# Designing a minibinder against a VanZ-like protein

The target was a VanZ-like domain-containing protein from Burkholderiales, and the surface covered by the binder was mostly helical. It combined hydrophobic side chains with a few charged ones and took in a short stretch of loop.

Target sequence: MNRRPVIRTATFRPALTEAQWQVLRWLPFAFASLFSIVMSAMAPDGRRAFQIDWSLTMDALEFSIGKAPHISACAVLGLLGMMAAGMRRWHVALALTVATGAAWELCQTTVIGHYARLSDLAPDTLGGLLGCMLGAAVLWTIEDWKRERG

Starting binder, 91 residues: RRRRRVRRLRRAGLSSEEIIEEIEEDIEVAEFPIIAGIILIKLAKKLLKNPKISPEKRKIVKILLIIFEFAFDKAVKRYEDDLEDLEEVLA

In silico complex, binder last:
Amino acid sequence: MNRRPVIRTATFRPALTEAQWQVLRWLPFAFASLFSIVMSAMAPDGRRAFQIDWSLTMDALEFSIGKAPHISACAVLGLLGMMAAGMRRWHVALALTVATGAAWELCQTTVIGHYARLSDLAPDTLGGLLGCMLGAAVLWTIEDWKRERG
Amino acid sequence: RRRRRVRRLRRAGLSSEEIIEEIEEDIEVAEFPIIAGIILIKLAKKLLKNPKISPEKRKIVKILLIIFEFAFDKAVKRYEDDLEDLEEVLA
């Protein structure tokens, strides 16, 4: 009896179409992006000025850098975006991450006395760049692993 | 160590021109984290020299700097490897 078990190609793309694989790759980013926007919009009873502070002074940057949740959330989004878009479309991953941050900043205008601040896009962009850079490192590490393993 | 990439691509049937295009695109992509890393590392170091930064914010910037330098170093290594592959194909 010479039967060998058929080794599943689970470490490959098992029986998924390219379209199905792309949907699967984008789901984590889409969910994280939606979650971030929904959580920002759950601020109750905001009346809005819908005002934007366009200043980019060093003082504004120092204020915004203290918003570690913005940096970390956008870093996660950038990483997930890179895993979905791939290295060759890094600009898509960064653009969508910063757009998510911008949407989230605009949702903050529902809170009394708060403004959408241009300087708050700085930590969002910083986090996005960090996430994209980490995503690049992750993708290259995975690629190197596959090459060494054969 | 890196010679497997060019050899593997030739075995897959790619022409020298196709291999060159593939490598050049990877080089262009690698420039993104290198340029971003240069800007972000310099910015982080400049922020650390500002005496107005609280100790809490200073700690955050230090952590970011470590991460930026790690990703930057990996990007530079990949860029250099890609250049070596390109020289191998052109030789």

All structures and binding effects described here came from computation, not measurement. Each variant was built on and compared with the best design so far, called the template. The first template was the starting binder, which could not be placed reliably on the target.

## Variant 1

Arg8Leu + Val29Asn + Ala30Leu + Phe32Leu came out behind in the prediction. The first change lay in the binder's helix 1 and the others in helix 2. Neither design had a dependable position on the target, so contacts could not explain the difference.

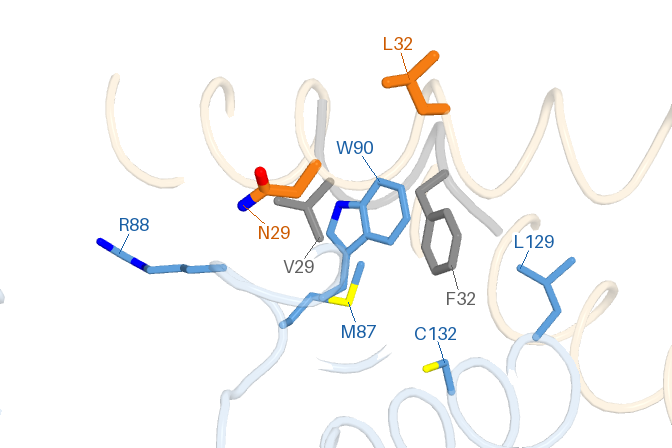
Val29Asn and Phe32Leu with target Met87, Arg88, Trp90 and Leu129; in the close-ups, old side chains are gray, new ones orange and target residues blue. Here and below, any dashes link polar atoms that lie close in one sampled model; the discussion ignores those that don't recur across predictions.

## Variant 2

With Val29Thr + Arg78Asp, predicted binding was weaker. These changes put a hydroxyl into helix 2 and reversed a charge in helix 3, but the binding mode remained uncertain.

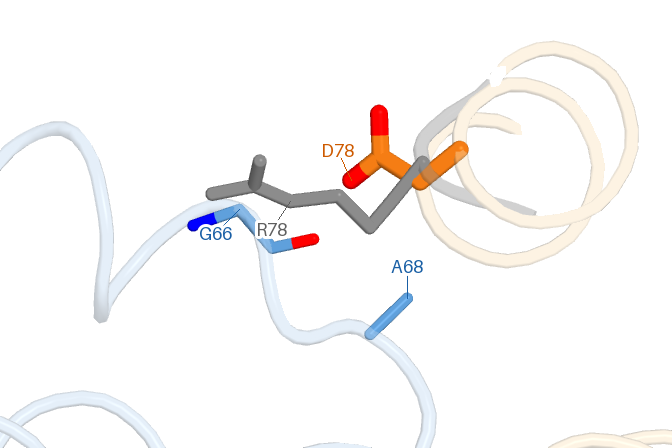
Arg78Asp with target Gly66 and Ala68, the old binder superimposed on the new pose.

## Variant 3

Phe32Asp + Leu47His was inferior by the score. Two hydrophobic side chains of helix 2 became polar, again with no trustworthy interface to interpret.

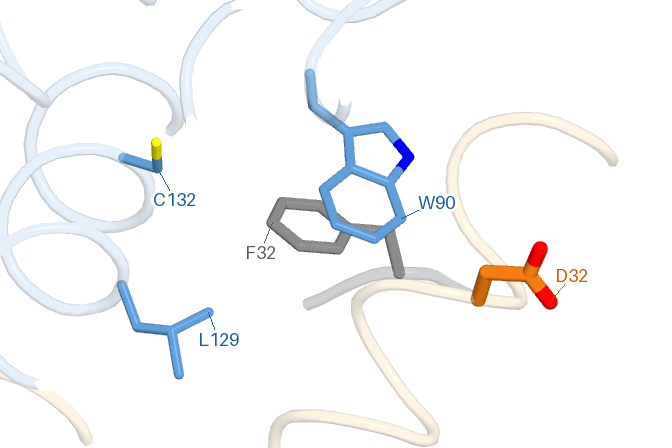
Phe32Asp with target Trp90, Leu129 and Cys132.

## Variant 4

Glu25Gln + Val29Asp + Lys74His + Arg78Ser was expected to reduce affinity. It redistributed charge across helices 2 and 3 without settling the binder at a site.

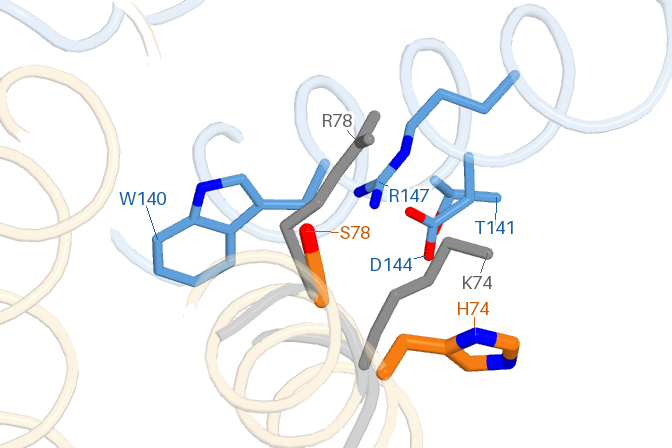
Arg78Ser and Lys74His with target Trp140, Thr141, Asp144 and Arg147, the old binder superimposed on the new pose.

## Variant 5

Arg5Tyr + Lys57Leu left predicted binding about the same. Removing a positive charge from each of helices 1 and 3 did not resolve the placement, and the starting binder remained the template.

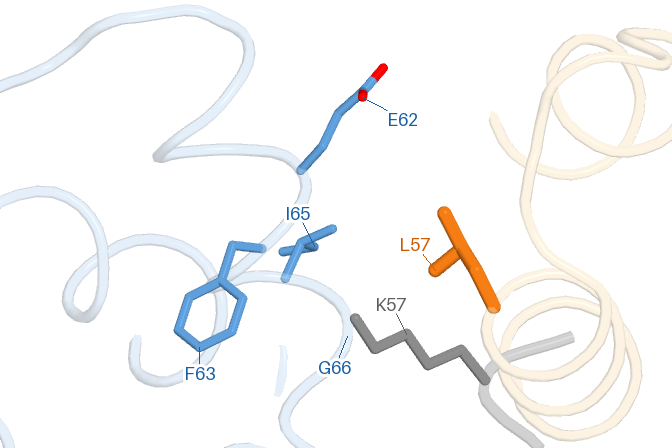
Lys57Leu with target Glu62, Phe63, Ile65 and Gly66.

## Variant 6

Glu22Asp + Pro33Phe came out far ahead in the prediction, and the binder now had a well-defined position. Both changes were in helix 2. Phe33 nestled among the target's Met82, Trp90, Cys132, Met133, Ala136 and Trp140, while Asp22 formed a salt bridge and a backbone hydrogen bond with target Arg88.

Proline lacks the amide hydrogen needed for regular helical bonding, so phenylalanine plausibly steadied the helix as well as filling a hydrophobic pocket. The two changes were not tested separately. This variant became the template.

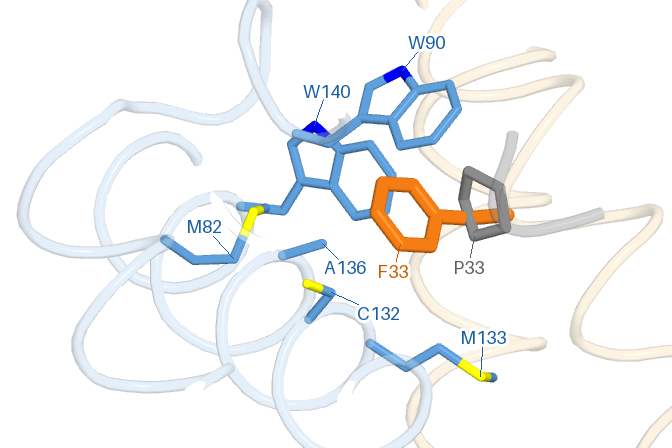
Pro33Phe with target Met82, Trp90, Cys132, Met133, Ala136 and Trp140.

## Variant 7

Predicted binding weakened with Leu64Phe + Ile67Val + Phe68Tyr + Arg78Ala, all in helix 3. The first three positions kept their contacts along the target's Leu130, Met133 and Leu134, and Phe64 also reached target Ile71. Ala78 still touched target Trp140 but lost the arginine's salt bridge to Glu143, while binder Lys74 gained one with Asp144. A smaller side chain at 67 and a hydroxyl at 68 may have suited this greasy strip less well.

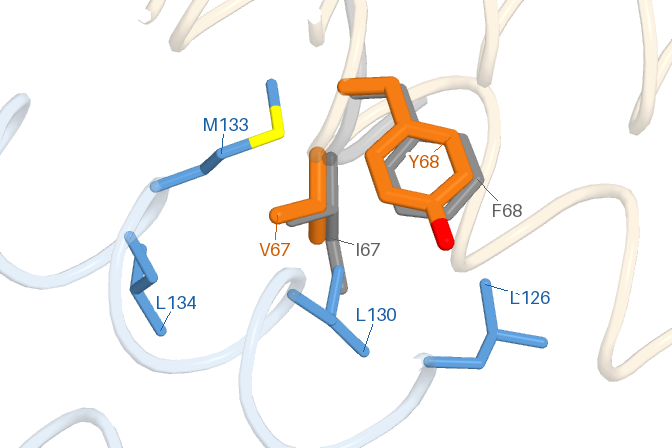
Phe68Tyr and Ile67Val with target Leu126, Leu130, Met133 and Leu134.

## Variant 8

Asp22Gly + Ala30Met was far inferior by the score, and the binder's placement became uncertain again. Glycine gave up the salt bridge to target Arg88 and tends to loosen helices. Methionine added bulk where alanine had only grazed target Trp140. Either could have disrupted the fit.

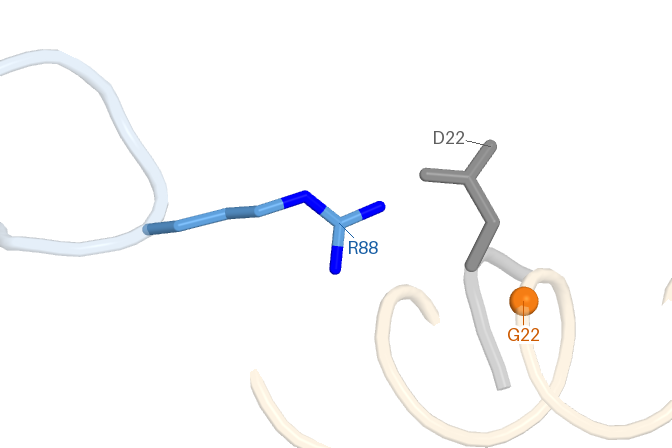
Asp22Gly with target Arg88.

## Variant 9

For Phe32His + Phe33Glu, predicted binding was much weaker, with no reliable docking. In the template, Phe32 lay against target Trp90 and Leu129, and Phe33 filled the neighboring pocket. Burying a carboxylate among methionines and tryptophans costs hydration and offers no compensating charge, which probably contributed, although histidine also made position 32 more polar.

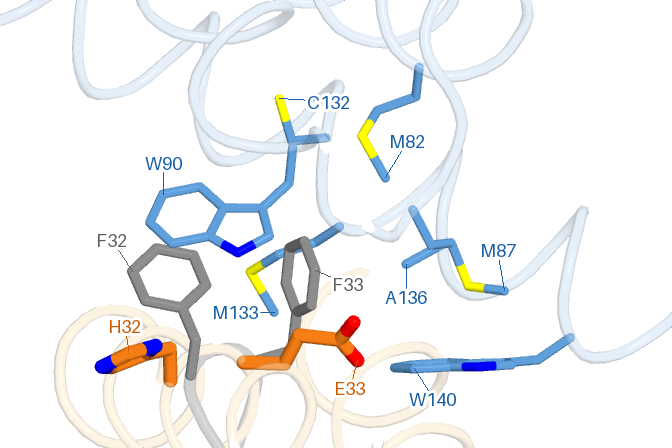
Phe33Glu and Phe32His with target Met82, Trp90, Met133 and Trp140, the variant superimposed on the template's pose.

## Variant 10

Glu25Leu + Leu40Glu + Lys57Phe + Ala71Ser fell behind in the prediction. Leu25 still leaned on target Arg88 but could not form the glutamate's salt bridge. Glu40 kept contact with target Leu129 and lost Met133, while binder Ala36 lost Leu129. Ser71 stayed against Met133, and Phe57 only brushed the target. The likeliest costs were a missing charge beside the arginine and an added one on the hydrophobic surface.

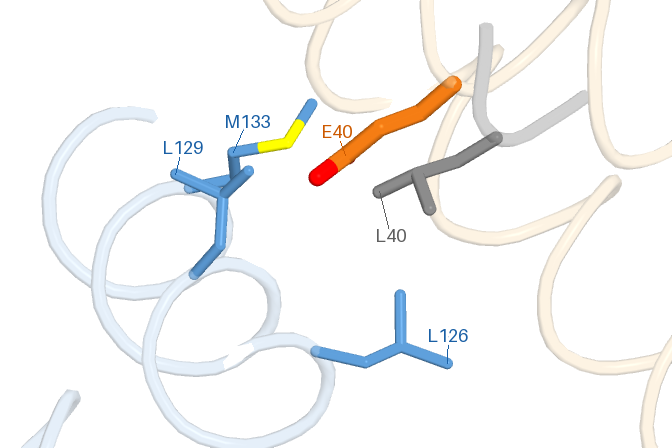
Leu40Glu with target Leu126, Leu129 and Met133.

## Variant 11

Val29Ile + Lys74Tyr was expected to reduce affinity sharply. Ile29 retained the valine's contacts with target Met87 and Trp90 but not Arg88. Tyr74 preserved the lysine's contact with target Ala137 and hydrogen bond to Thr141, and added Trp140.

Elsewhere, binder Asp26 traded its Arg88 salt bridge for a hydrogen bond to Trp140, and Asp22 lost its backbone hydrogen bond with Arg88. The larger side chains may have drawn helix 2 away from the arginine, at a cost that the new contacts did not repay.

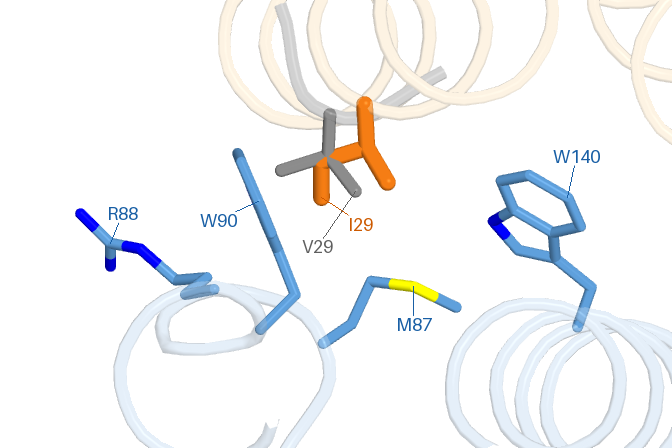
Val29Ile with target Met87, Arg88, Trp90 and Trp140.

## Variant 12

Leu40Ile + Ala71Lys proved far inferior by the score and could no longer be positioned with confidence. Both original residues had rested on target Met133, and Leu40 on Leu129 too. A long, charged lysine was probably hard to accommodate there, though isoleucine's branching near the backbone may also have spoiled the packing.

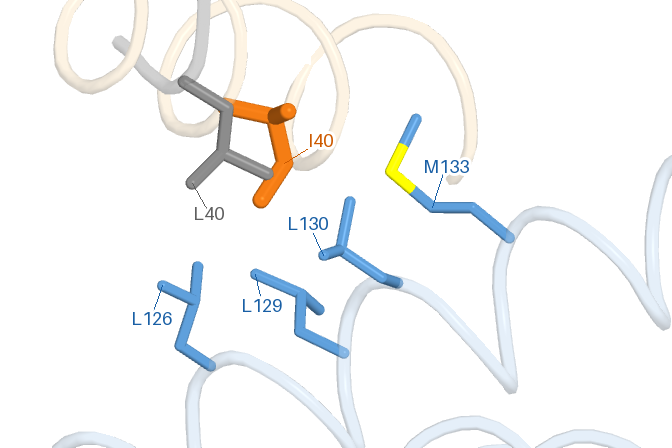
Leu40Ile with target Leu126, Leu129, Leu130 and Met133.

## Variant 13

Phe33Arg + Ala36Phe + Lys77Arg + Asp81Met came out far behind in the prediction, without a dependable binding mode. Arginine put a charge at the pocket position, and phenylalanine added bulk where Ala36 had met target Leu129. In the template, Lys77 had paired with target Asp144, and Asp81 had sat near that same negative charge. Together with variant 9, this suggested that the pocket disfavored either sign of charge, although neither variant isolated position 33.

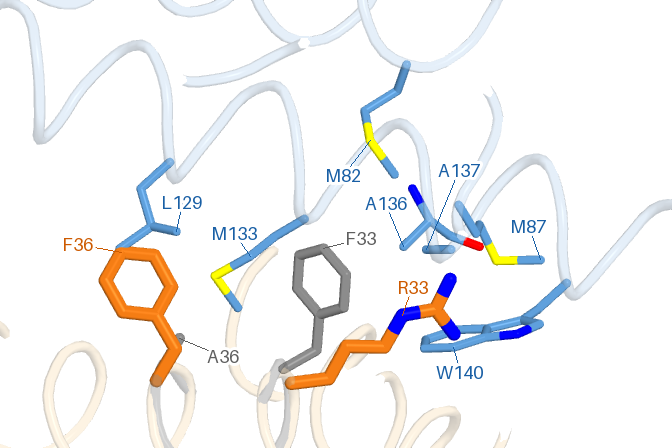
Phe33Arg and Ala36Phe with target Met82, Leu129, Met133, Ala136 and Trp140, the variant superimposed on the template's pose.

## Variant 14

Lys57Arg + Ala75Val made predicted binding much weaker. Position 57 lost only a marginal contact with target Gly66, and Val75 touched target Trp140 as alanine had. However, the binder shifted: Phe33 lost Trp140 and Ala36 lost Leu129, while Val29 picked up Trp140 and Leu40 reached Leu126. Even valine's modest extra bulk may have been enough to pry the interface out of register.

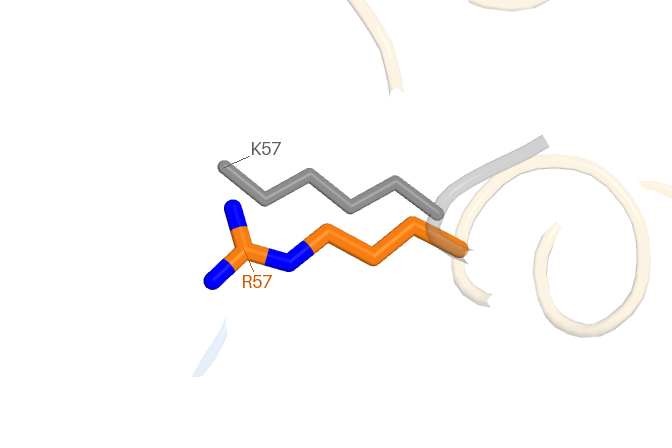
Lys57Arg, with the old binder superimposed on the new pose and no target residue close enough to draw.

## Variant 15

Arg1Ser + Arg5Tyr + Ala36Leu + Arg78Asp finished about level in the prediction. Ser1 made no lasting contact, and Tyr5 removed a positive charge near target Arg88. Leu36 extended the alanine's reach from target Leu129 to Met133. Asp78 hydrogen-bonded to target Trp140 and removed a repulsion with Arg147, but now faced Glu143 with a like charge in place of a salt bridge.

Binder Lys74 gained a salt bridge to Asp144, whereas Phe32 and Leu40 lost Leu129, and Ile67 lost Leu130. Gains and losses apparently cancelled, and the template stayed as it was.

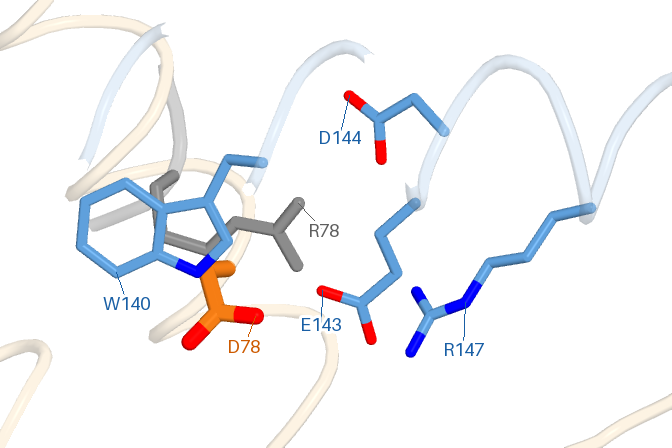
Arg78Asp with target Trp140, Glu143, Asp144 and Arg147.

## Variant 16

Arg1Val + Ile60Thr had no appreciable effect on predicted affinity. Arg1 had merely skimmed target Glu148, and neither Ile60 nor the two new residues had a persistent partner on the target. Both positions appeared peripheral to binding.

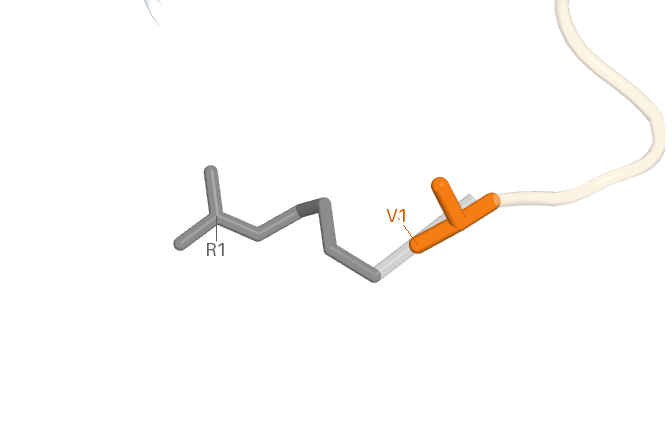
Arg1Val, with the old binder superimposed on the new pose and no target residue close enough to draw.

## Variant 17

Val29Thr + Ala36Leu + Ala71Asn + Arg78Asp was expected to enhance affinity. Where Ala71 had simply touched target Met133, Asn71 hydrogen-bonded to its backbone and lay against Met133, Ala137 and Trp140. Leu36 spanned Leu129 and Met133. Asp78 exchanged the Glu143 salt bridge for a hydrogen bond to Trp140, and Thr29 kept Met87 while giving up Arg88 and Trp90.

The binder also moved, bringing Phe33 against Met87, and Phe70 and Lys74 against Trp140. Leu40 lost Leu129, Ile67 lost Leu130, and Lys74 lost Ala137.

Ala36Leu and Arg78Asp had brought no net gain in variant 15, and Val29Thr with Arg78Asp had come out behind on the starting binder. Asn71 was therefore a plausible contributor, since its neutral amide could pack closely while satisfying a backbone group, but it was never tested alone. All four changes entered the template.

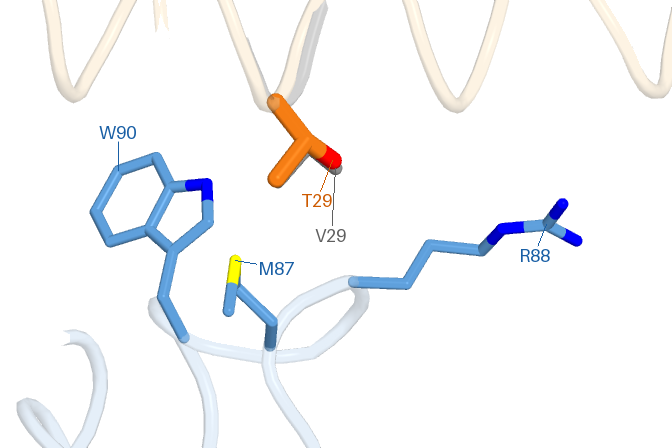
Val29Thr with target Met87, Arg88 and Trp90, the old binder superimposed on the new pose.

## Variant 18

With Arg4Tyr + Asp26Gln + Phe32Glu + Ala75Phe, predicted binding was far weaker and the placement became unreliable. Arg4 had no regular partner, but the other positions did. Gln26 removed the charge paired with target Arg88, Glu32 replaced a ring resting on Trp90 with a carboxylate, and Phe75 put a large ring where alanine had met Trp140. Any of these could have been responsible.

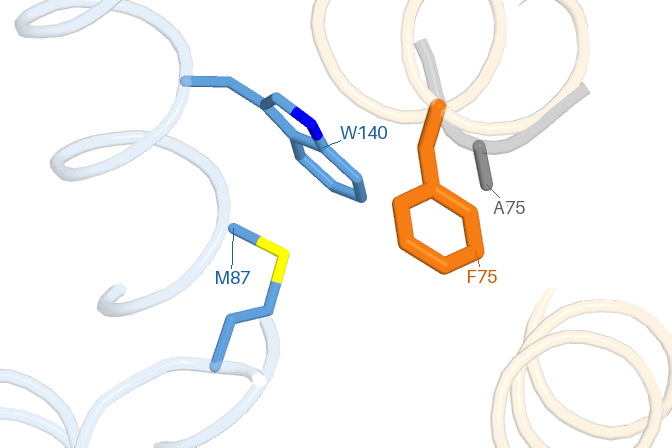
Ala75Phe with target Met87 and Trp140, the variant superimposed on the template's pose.

## What the target wants from a binder

The best design was variant 17, carrying Glu22Asp + Val29Thr + Pro33Phe + Ala36Leu + Ala71Asn + Arg78Asp. It came out far ahead of the starting binder in the prediction, with a confidently modelled interface.

Final binder: RRRRRVRRLRRAGLSSEEIIEDIEEDIETAEFFIILGIILIKLAKKLLKNPKISPEKRKIVKILLIIFEFNFDKAVKDYEDDLEDLEEVLA

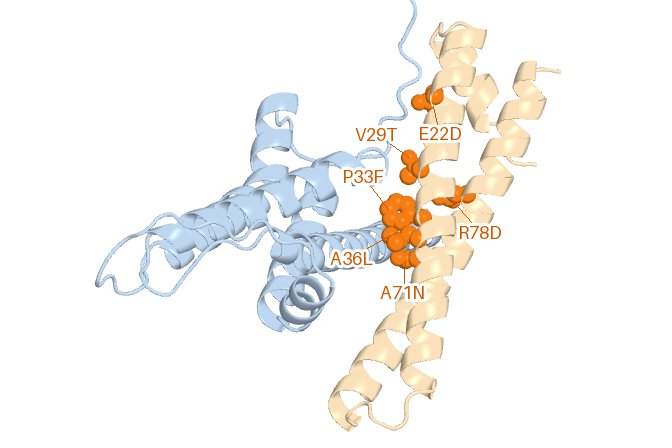
The whole final complex, with the target in pale blue, the binder in pale orange and side chains that differ from the start as orange spheres.

The predictions favored a hydrophobic center built from the binder's helices 2 and 3. Phe33 occupied the pocket formed by target Met87, Trp90, Cys132, Met133, Ala136 and Trp140, with Phe32 beside it on Trp90. Binder Leu36, Leu40, Ile67 and Phe68 covered the strip of target Leu129, Leu130, Met133 and Leu134.

Around that center, the favored design offered matched polar groups. Its Asp22, Glu25 and Asp26 formed salt bridges with target Arg88, and Lys74 paired with target Asp144. Asn71 hydrogen-bonded to the Met133 backbone, and Asp78 to Trp140. Binder Phe70 and the small Ala75 also rested on Trp140, while Thr29 met Met87.

The predictions disfavored variants that put charge at binder positions 32, 33, 40 or 71, removed an acid facing Arg88, or enlarged Ala75. Because changes always came in groups, these position-by-position preferences remained inferences.